Researcher: The target is a PilZ domain-containing protein from Alphaproteobacteria, and its site is mostly strands and adjoining loops. The binder is an antibody Fv, numbered sequentially along each chain.

Target: MVQNRRFARVKPGGRISSSGKIAIDAKSPLIDCHIIDYGAGGVCLQVNPGVVLPRRFELIHGAIKKKCRVAWTNGRRIGVAFQ

Starting design: VH: QVQLVQSGAEVKKPGSSVKVSCKASGYTASDFGSSWVRQAPGQGLEYLGIIIPVLDLLNYNEKFKGRVTITADKSTSTAYMELSSLRSEDTAVYYCARKGKPSERGKFSMEVWGQGTMVTVSS VL: DVVMTQSPLSLPVTLGQPASISCRSSQSLVNSVGLILLYWFQQRPGQSPRRLIYEASYRLSGVPDRFSGSGSGTDFTLKISRVEAEDVGVYYCMQTRQDPWTFGQGTKLEIK

Structure prediction before any mutation:
Amino acid sequence: MVQNRRFARVKPGGRISSSGKIAIDAKSPLIDCHIIDYGAGGVCLQVNPGVVLPRRFELIHGAIKKKCRVAWTNGRRIGVAFQ
Amino acid sequence: QVQLVQSGAEVKKPGSSVKVSCKASGYTASDFGSSWVRQAPGQGLEYLGIIIPVLDLLNYNEKFKGRVTITADKSTSTAYMELSSLRSEDTAVYYCARKGKPSERGKFSMEVWGQGTMVTVSS
Amino acid sequence: DVVMTQSPLSLPVTLGQPASISCRSSQSLVNSVGLILLYWFQQRPGQSPRRLIYEASYRLSGVPDRFSGSGSGTDFTLKISRVEAEDVGVYYCMQTRQDPWTFGQGTKLEIK
Repeated sequence: MVQNRRFARVKPGGRISSSGKIAIDAKSPLIDCHIIDYGAGGVCLQVNPGVVLPRRFELIHGAIKKKCRVAWTNGRRIGVAFQ
Repeated sequence: QVQLVQSGAEVKKPGSSVKVSCKASGYTASDFGSSWVRQAPGQGLEYLGIIIPVLDLLNYNEKFKGRVTITADKSTSTAYMELSSLRSEDTAVYYCARKGKPSERGKFSMEVWGQGTMVTVSS
Repeated sequence: DVVMTQSPLSLPVTLGQPASISCRSSQSLVNSVGLILLYWFQQRPGQSPRRLIYEASYRLSGVPDRFSGSGSGTDFTLKISRVEAEDVGVYYCMQTRQDPWTFGQGTKLEIK
């Protein structure tokens, strides 16, 4: 780690999708989602109709797991901040 | 208003490398994604890769795997694309594109494109 | 790779007349949450591309309402109800359903 001006994380080669899974807890089935948009500190997700989410959950995106807190909801779209 | 300003045109010899910069000006957010697309003269668009720091995501089109390196420098709001082992078929205009601010209400964010950088690879 | 096939590749149109551009994908672009991951771009002569349509049918802000997108699954259409001189350029469809993201070949719209 020689330069603090470069922040590139190089993931192993492979496919990376905007599709994700939501984990509510260890016993519940994973919930499909799609990452609609992203910005500093969070993302906007879309889920299927009728999905009800707790204020906190994990987003699983490929090999990446992120702890999320709901910041807002609008229909099937959910803005989250990463913890 | 956000603008993306890319580095100037380059003429390169086969086997060398080129590094194109893409600086966001008129705006300060540094954590949104930066994607790269190229267009050979008279041809269509071709995706190269994307970096999305907030997702810890870096993805390359497999066609270019090993030759394309995409990085970002948050302190200068600048993204970079480097293409190594250049060939004549890499002659193209290279574009960067970045998303604007994410909407708090799920409305669609603006997309901003750089002006393009002509890279000519000639023997 | 998902292959995106546009037709026609060249589209001469009389000013004020409609234009229709077809895009077919080699596999469905609908994901598990019902999003259609198909976009349309316009590239005017000498300019960078700009996105016109997202999710197959939704116009971005500032895109005139004479542009409309339709389709689902594998068959998509971009329509211009009345072509204007500023519409000259190349139109591309793009999919983001699978890596790598891929474009169609482009359709060059010209005024005859």

Modeller: Every structure and outcome here is a computed estimate, plausible but unmeasured. Each round is compared with the best design so far, the reference. Residues without a heavy-chain or light-chain label are the target's.

Researcher: Round one makes heavy-chain L57S and P102M. The leucine rests against Ile16; the CDR-H3 proline grazes Asp37, Tyr38 and Gly39. Is affinity expected to increase?

Modeller: Yes, an increase is expected, and both edits are kept. The serine only brushes His61 and Ile64. The methionine packs against Tyr38, Val43 and Cys44 and forms a backbone hydrogen bond with Tyr38. Fuller packing may help, but either edit could be responsible.

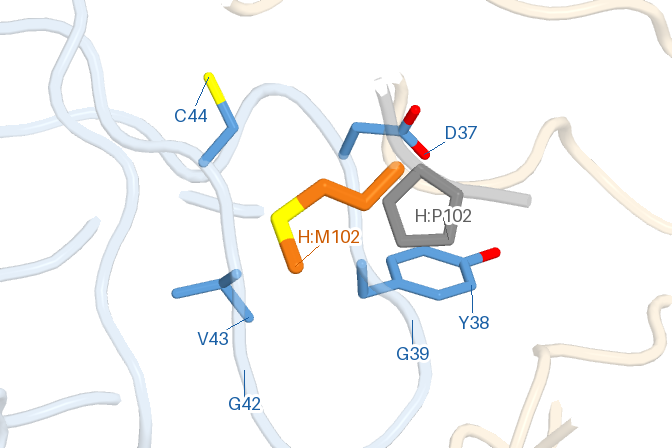
Heavy-chain P102M, old side chain gray and new orange, with target Asp37, Tyr38, Val43 and Cys44 in blue. The close-ups each come from a single predicted structure, whose polar contacts are dashed; only those that persist from model to model count as bonds in the text.

Researcher: Heavy-chain A29S and D56E replace an alanine without steady contact and an aspartate salt-bridged to Lys66. Is this a stronger predicted binder?

Modeller: No, it is predicted to be equivalent, so the reference stands. The serine remains free, while glutamate keeps the bridge and leans on Ile64 and Lys66. Either acid apparently serves.

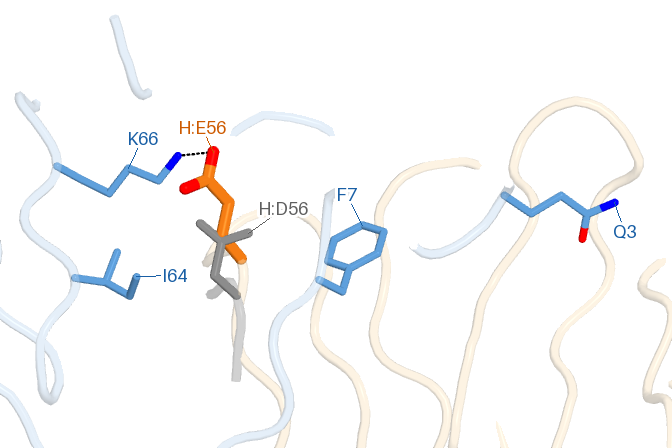
Heavy-chain D56E with target Ile64 and Lys66.

Researcher: Take heavy-chain R105N and light-chain V33Y. The arginine hydrogen-bonds to Thr73 and Asn74. The CDR-L1 valine nestles among Asp32, Cys33, Val47 and Asn48, its backbone bonded to Arg76. True or false: modelled binding stays about equal?

Modeller: False; predicted binding is far worse, and both edits are dropped. The asparagine merely skims Trp72 and Asn74. The tyrosine shifts to His34 and Gln46, and light-chain Ser32 loses its hydrogen bonds to Asp32 and Asn48. The ring probably cannot fit the valine's niche.

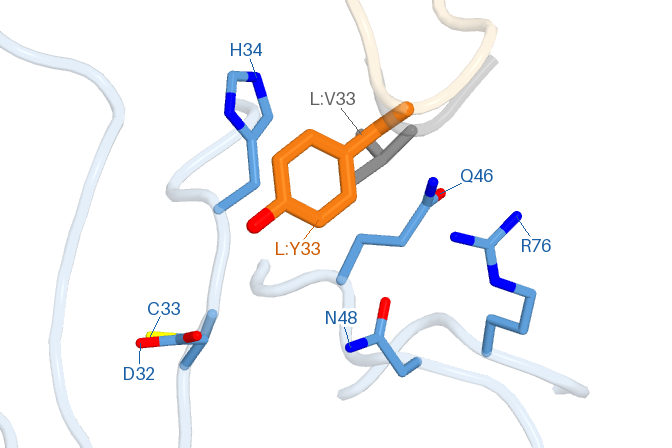
Light-chain V33Y with target Asp32, His34, Gln46 and Asn48, the old binder overlaid on the new pose.

Researcher: Heavy-chain F32Y and light-chain W101P replace residues that lightly touch Tyr38 and Ser17, respectively. Does predicted binding improve?

Modeller: Yes, it improves in the model, and both join the reference. Neither new residue makes steady contact, though light-chain Asp99 gains packing against Ile16. The contacts don't clearly explain the gain.

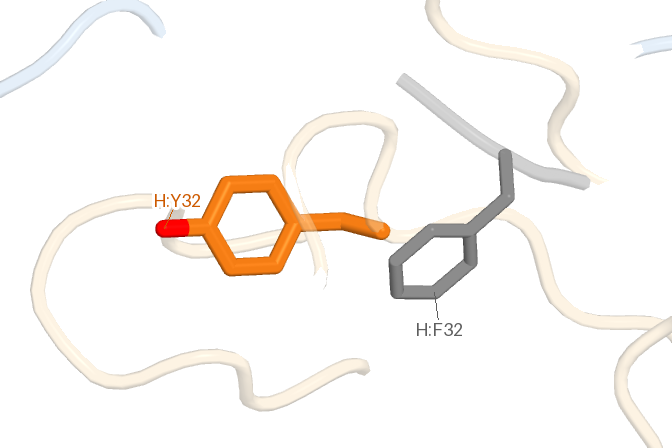
Heavy-chain F32Y, the old binder overlaid on the new pose, with no target residue near enough to draw.

Researcher: Heavy-chain M102P and R105N remove the methionine lying against Asp37, Tyr38, Val43 and Cys44, and the arginine bonded to Thr73's backbone. Should we expect higher affinity?

Modeller: No; no change is expected, and the reference stays. The proline grazes Asp37 through Gly39, the asparagine Trp72 and Asn74. This suggests the methionine's packing is dispensable, and that light-chain V33Y drove the earlier large loss.

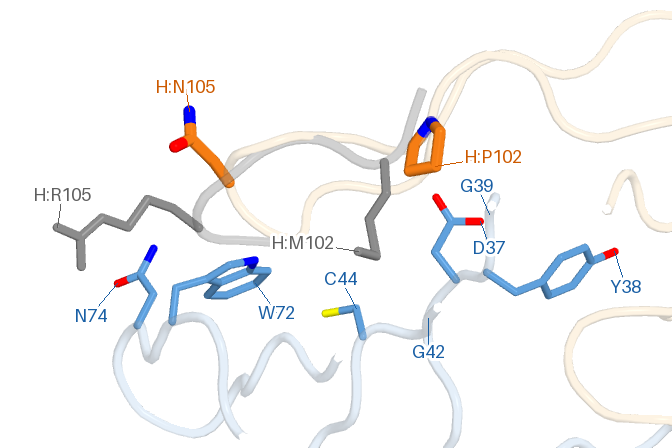
Heavy-chain M102P and R105N with target Asp37, Tyr38, Trp72 and Asn74.

Researcher: Now heavy-chain V54I accompanies heavy-chain R105N. The CDR-H2 valine contacts Gly41 and Phe82, its backbone bonded to Lys66; the arginine bonds to Thr73. Is the variant predicted to be stronger?

Modeller: No, it is modelled as equivalent and is not kept. Isoleucine retains the packing without the Lys66 bond, and the asparagine has no lasting contact. A slightly larger aliphatic side chain seems tolerated.

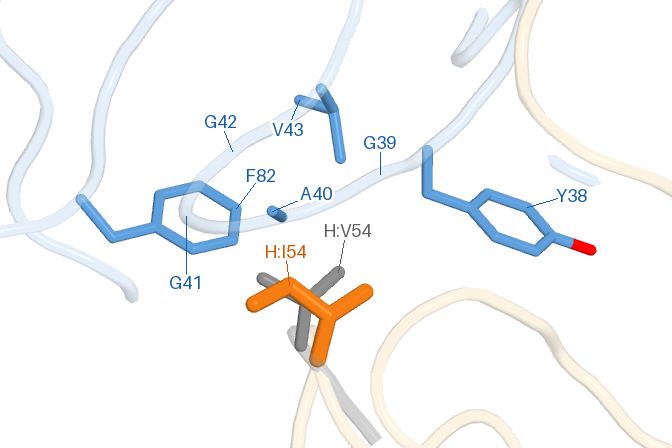
Heavy-chain V54I with target Tyr38, Gly41 and Phe82.

Researcher: Heavy-chain V54F and L58T change that same valine and a leucine touching Val10. Claim: predicted binding matches the reference. True or false?

Modeller: False; it is predicted to be far worse, and both are discarded. No reliable pose emerges, so new contacts are unknown. Phenylalanine may crowd the backbone around Gly41, or threonine may sacrifice hydrophobic contact with Val10.

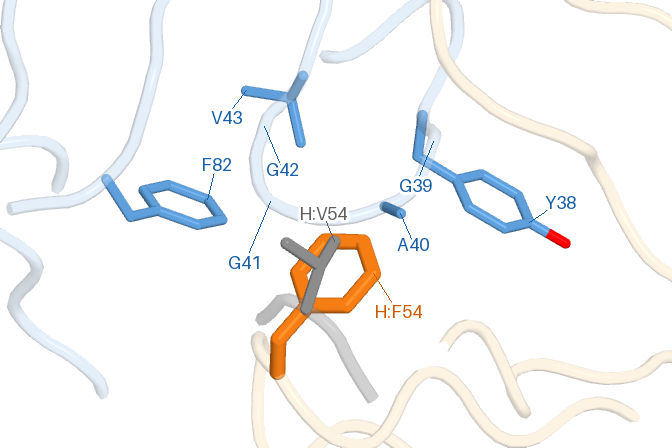
Heavy-chain V54F with target Tyr38, Gly41 and Phe82.

Researcher: Heavy-chain I51L and I52N alter isoleucines resting on Phe7 and Tyr38, respectively. Does modelled binding improve?

Modeller: No, it is predicted to be on a par, leaving the reference unchanged. Both replacements keep their partners, although heavy-chain Leu55 loses Val43 and Phe82. Neither position appears to require isoleucine.

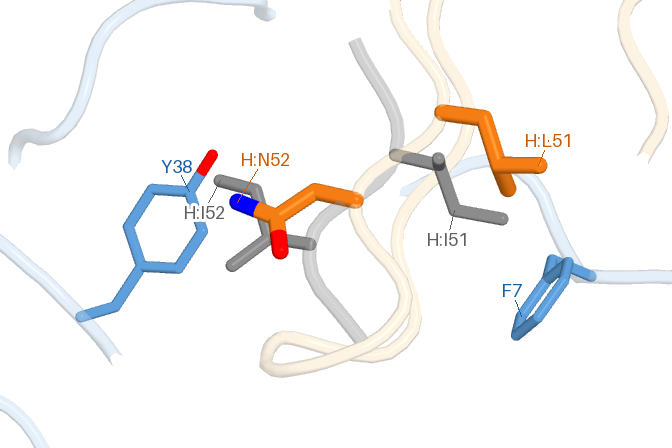
Heavy-chain I51L and I52N with target Phe7 and Tyr38.

Researcher: Heavy-chain E104R and light-chain G34D replace a glutamate without steady contact and a glycine just reaching Asn48. Is an affinity increase expected?

Modeller: Yes, one is expected, and both are carried forward. The arginine only brushes Trp72, but the aspartate forms a salt bridge with Arg76, and light-chain Asp99 gains one with Arg15. Pairing acids with these arginines plausibly helps, though neither edit is isolated.

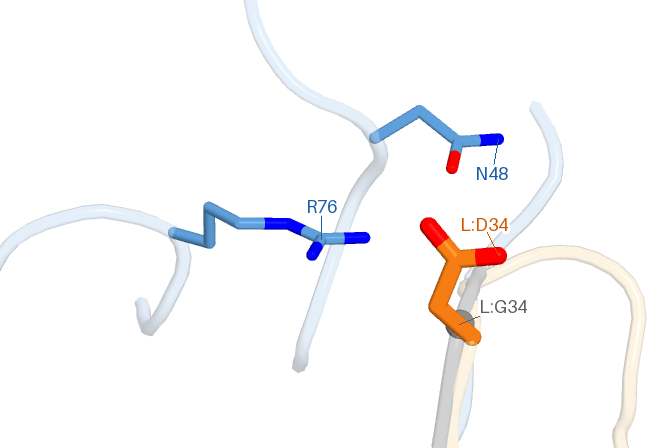
Light-chain G34D with target Asn48 and Arg76.

Researcher: Light-chain V33Y and E55Y change the niche valine, now also touching Gln46, and a glutamate salt-bridged to Arg77. Is this a stronger binder in the model?

Modeller: No, it is predicted to be far weaker, so the reference holds. The pose is too uncertain to give contacts. Tyrosine's bulk in the niche is again suspect, and removing Arg77's charge partner may add to the loss.

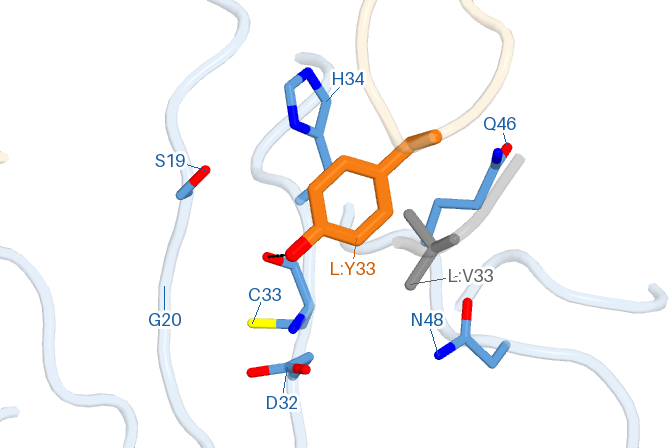
Light-chain V33Y with target Asp32, Cys33, Gln46 and Asn48.

Researcher: Heavy-chain S30N and light-chain R97V replace a serine with no stable partner and an arginine skimming Ser17. True or false: predicted binding is about equal?

Modeller: True, about equal as computed, and neither is adopted. The asparagine stays free and the valine grazes Ile16. Light-chain Asp99 loses its Arg15 bridge, which therefore seems nonessential.

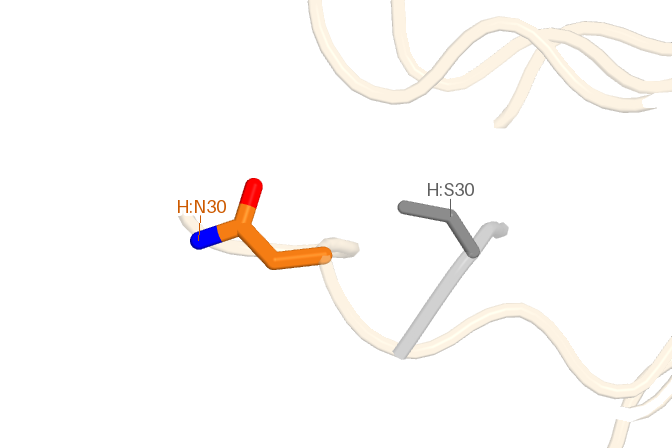
Heavy-chain S30N, the old binder overlaid on the new pose, with no target residue within drawing range.

Researcher: Heavy-chain D56Q and light-chain V33T alter the aspartate paired with Lys66 and the valine contacting Asp32, Cys33 and Gln46 through Asn48. Does predicted binding improve on the reference?

Modeller: No, it declines sharply in the model, and both are dropped. Glutamine loses the salt bridge, and its backbone bonds to Ala8. Threonine keeps the backbone bonds to Gln46 and Arg76 but packs only against Cys33 and Val47. The lost charge, a hydroxyl in the niche, or both may be responsible.

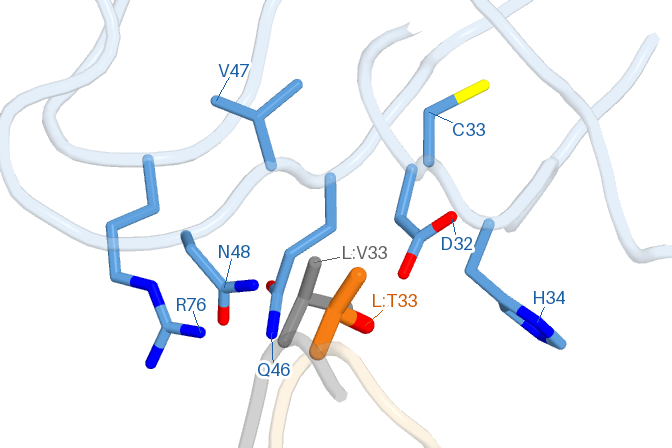
Light-chain V33T with target Cys33, Gln46, Val47 and Arg76.

Researcher: Heavy-chain K107G and F108L replace residues that both brush Asp37, the phenylalanine also Ile36. Is affinity expected to rise?

Modeller: No; no change is expected, and the reference remains. Glycine skims Ile36 and Arg77, while leucine makes no steady contact. These side chains probably contribute little.

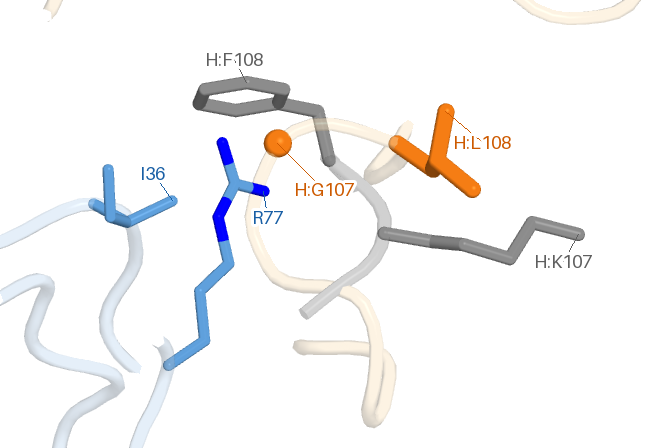
Heavy-chain K107G and F108L with target Ile36 and Arg77, the old binder overlaid on the new pose.

Researcher: Heavy-chain Y32L and G33F change a tyrosine now lying against Gly39 and Ala40, and a glycine grazing Tyr38. Is the variant a stronger predicted binder?

Modeller: No, it is computed to be equivalent and is set aside. Phenylalanine packs against Tyr38, but leucine loses the tyrosine's contacts, so the effects may cancel.

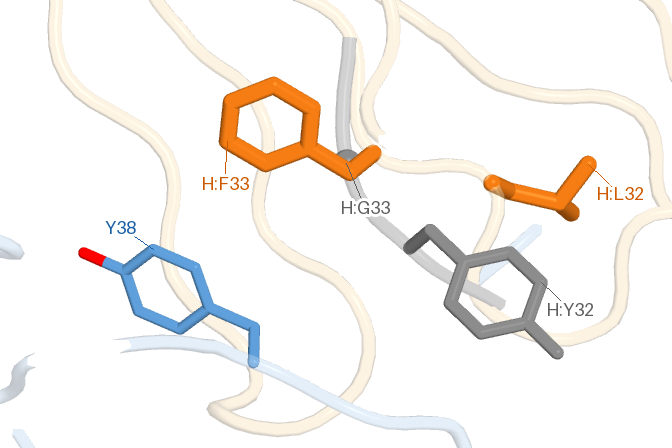
Heavy-chain Y32L and G33F with target Tyr38, the old binder overlaid on the new pose.

Researcher: Heavy-chain R104V and light-chain P101V replace the arginine brushing Trp72 and the proline now resting on Ile16. True or false: modelled binding is about equal?

Modeller: False; predicted binding is worse, and neither is kept. The heavy-chain valine has no steady contact. The light-chain valine still meets Ile16, but heavy-chain Asn59 no longer does. Proline's rigidity or arginine's charge may matter; the contacts cannot settle which.

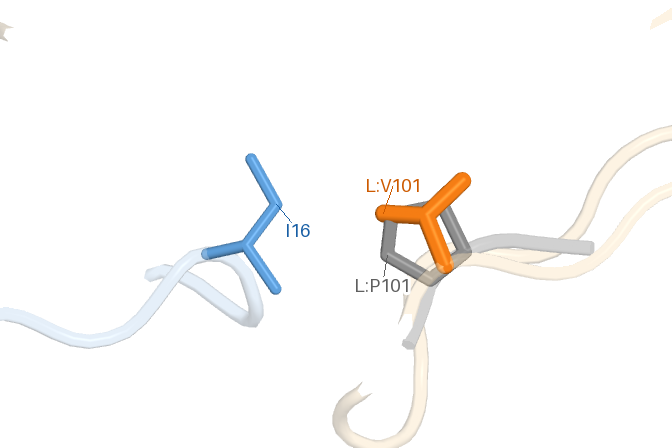
Light-chain P101V with target Ile16.

Researcher: Which design is best overall?

Modeller: The round-nine reference, carrying heavy-chain F32Y, L57S, P102M and E104R with light-chain G34D and W101P. It is predicted to bind far better than the start, with moderate confidence in its interface.

Final design: VH: QVQLVQSGAEVKKPGSSVKVSCKASGYTASDYGSSWVRQAPGQGLEYLGIIIPVLDSLNYNEKFKGRVTITADKSTSTAYMELSSLRSEDTAVYYCARKGKMSRRGKFSMEVWGQGTMVTVSS VL: DVVMTQSPLSLPVTLGQPASISCRSSQSLVNSVDLILLYWFQQRPGQSPRRLIYEASYRLSGVPDRFSGSGSGTDFTLKISRVEAEDVGVYYCMQTRQDPPTFGQGTKLEIK

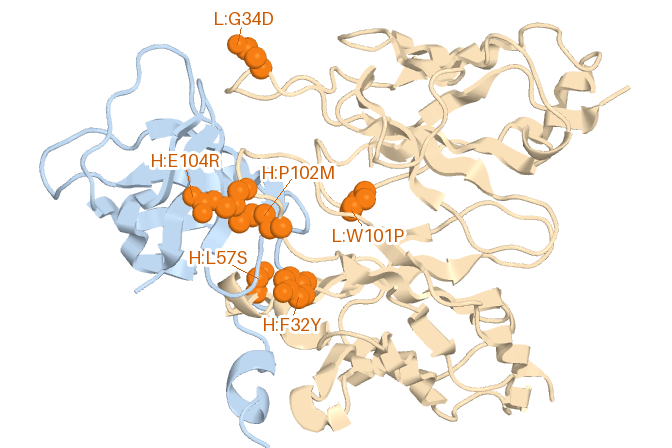
The final complex, target pale blue and binder pale orange, with side chains changed from the start as orange spheres.

Researcher: What does this target want from a binder?

Modeller: The predictions favor compact hydrophobic side chains at two patches: light-chain Val33 against Cys33 and Val47, and heavy-chain Val54 and Leu55 against Phe82. They favor acids facing the target's basic residues: light-chain Asp34 at Arg76, light-chain Glu55 at Arg77, and aspartate or glutamate at heavy-chain position 56 for Lys66. Heavy-chain Lys99 supplies the opposite charge for Asp37. Heavy-chain Ser57 and Arg104 and light-chain Pro101 also accompany predicted gains.

Because edits come in pairs, individual blame remains an inference. Still, the predictions favor avoiding aromatic rings at light-chain position 33 and heavy-chain position 54, polarity in the light-chain valine's niche, and loss of the acids facing Lys66 and Arg77.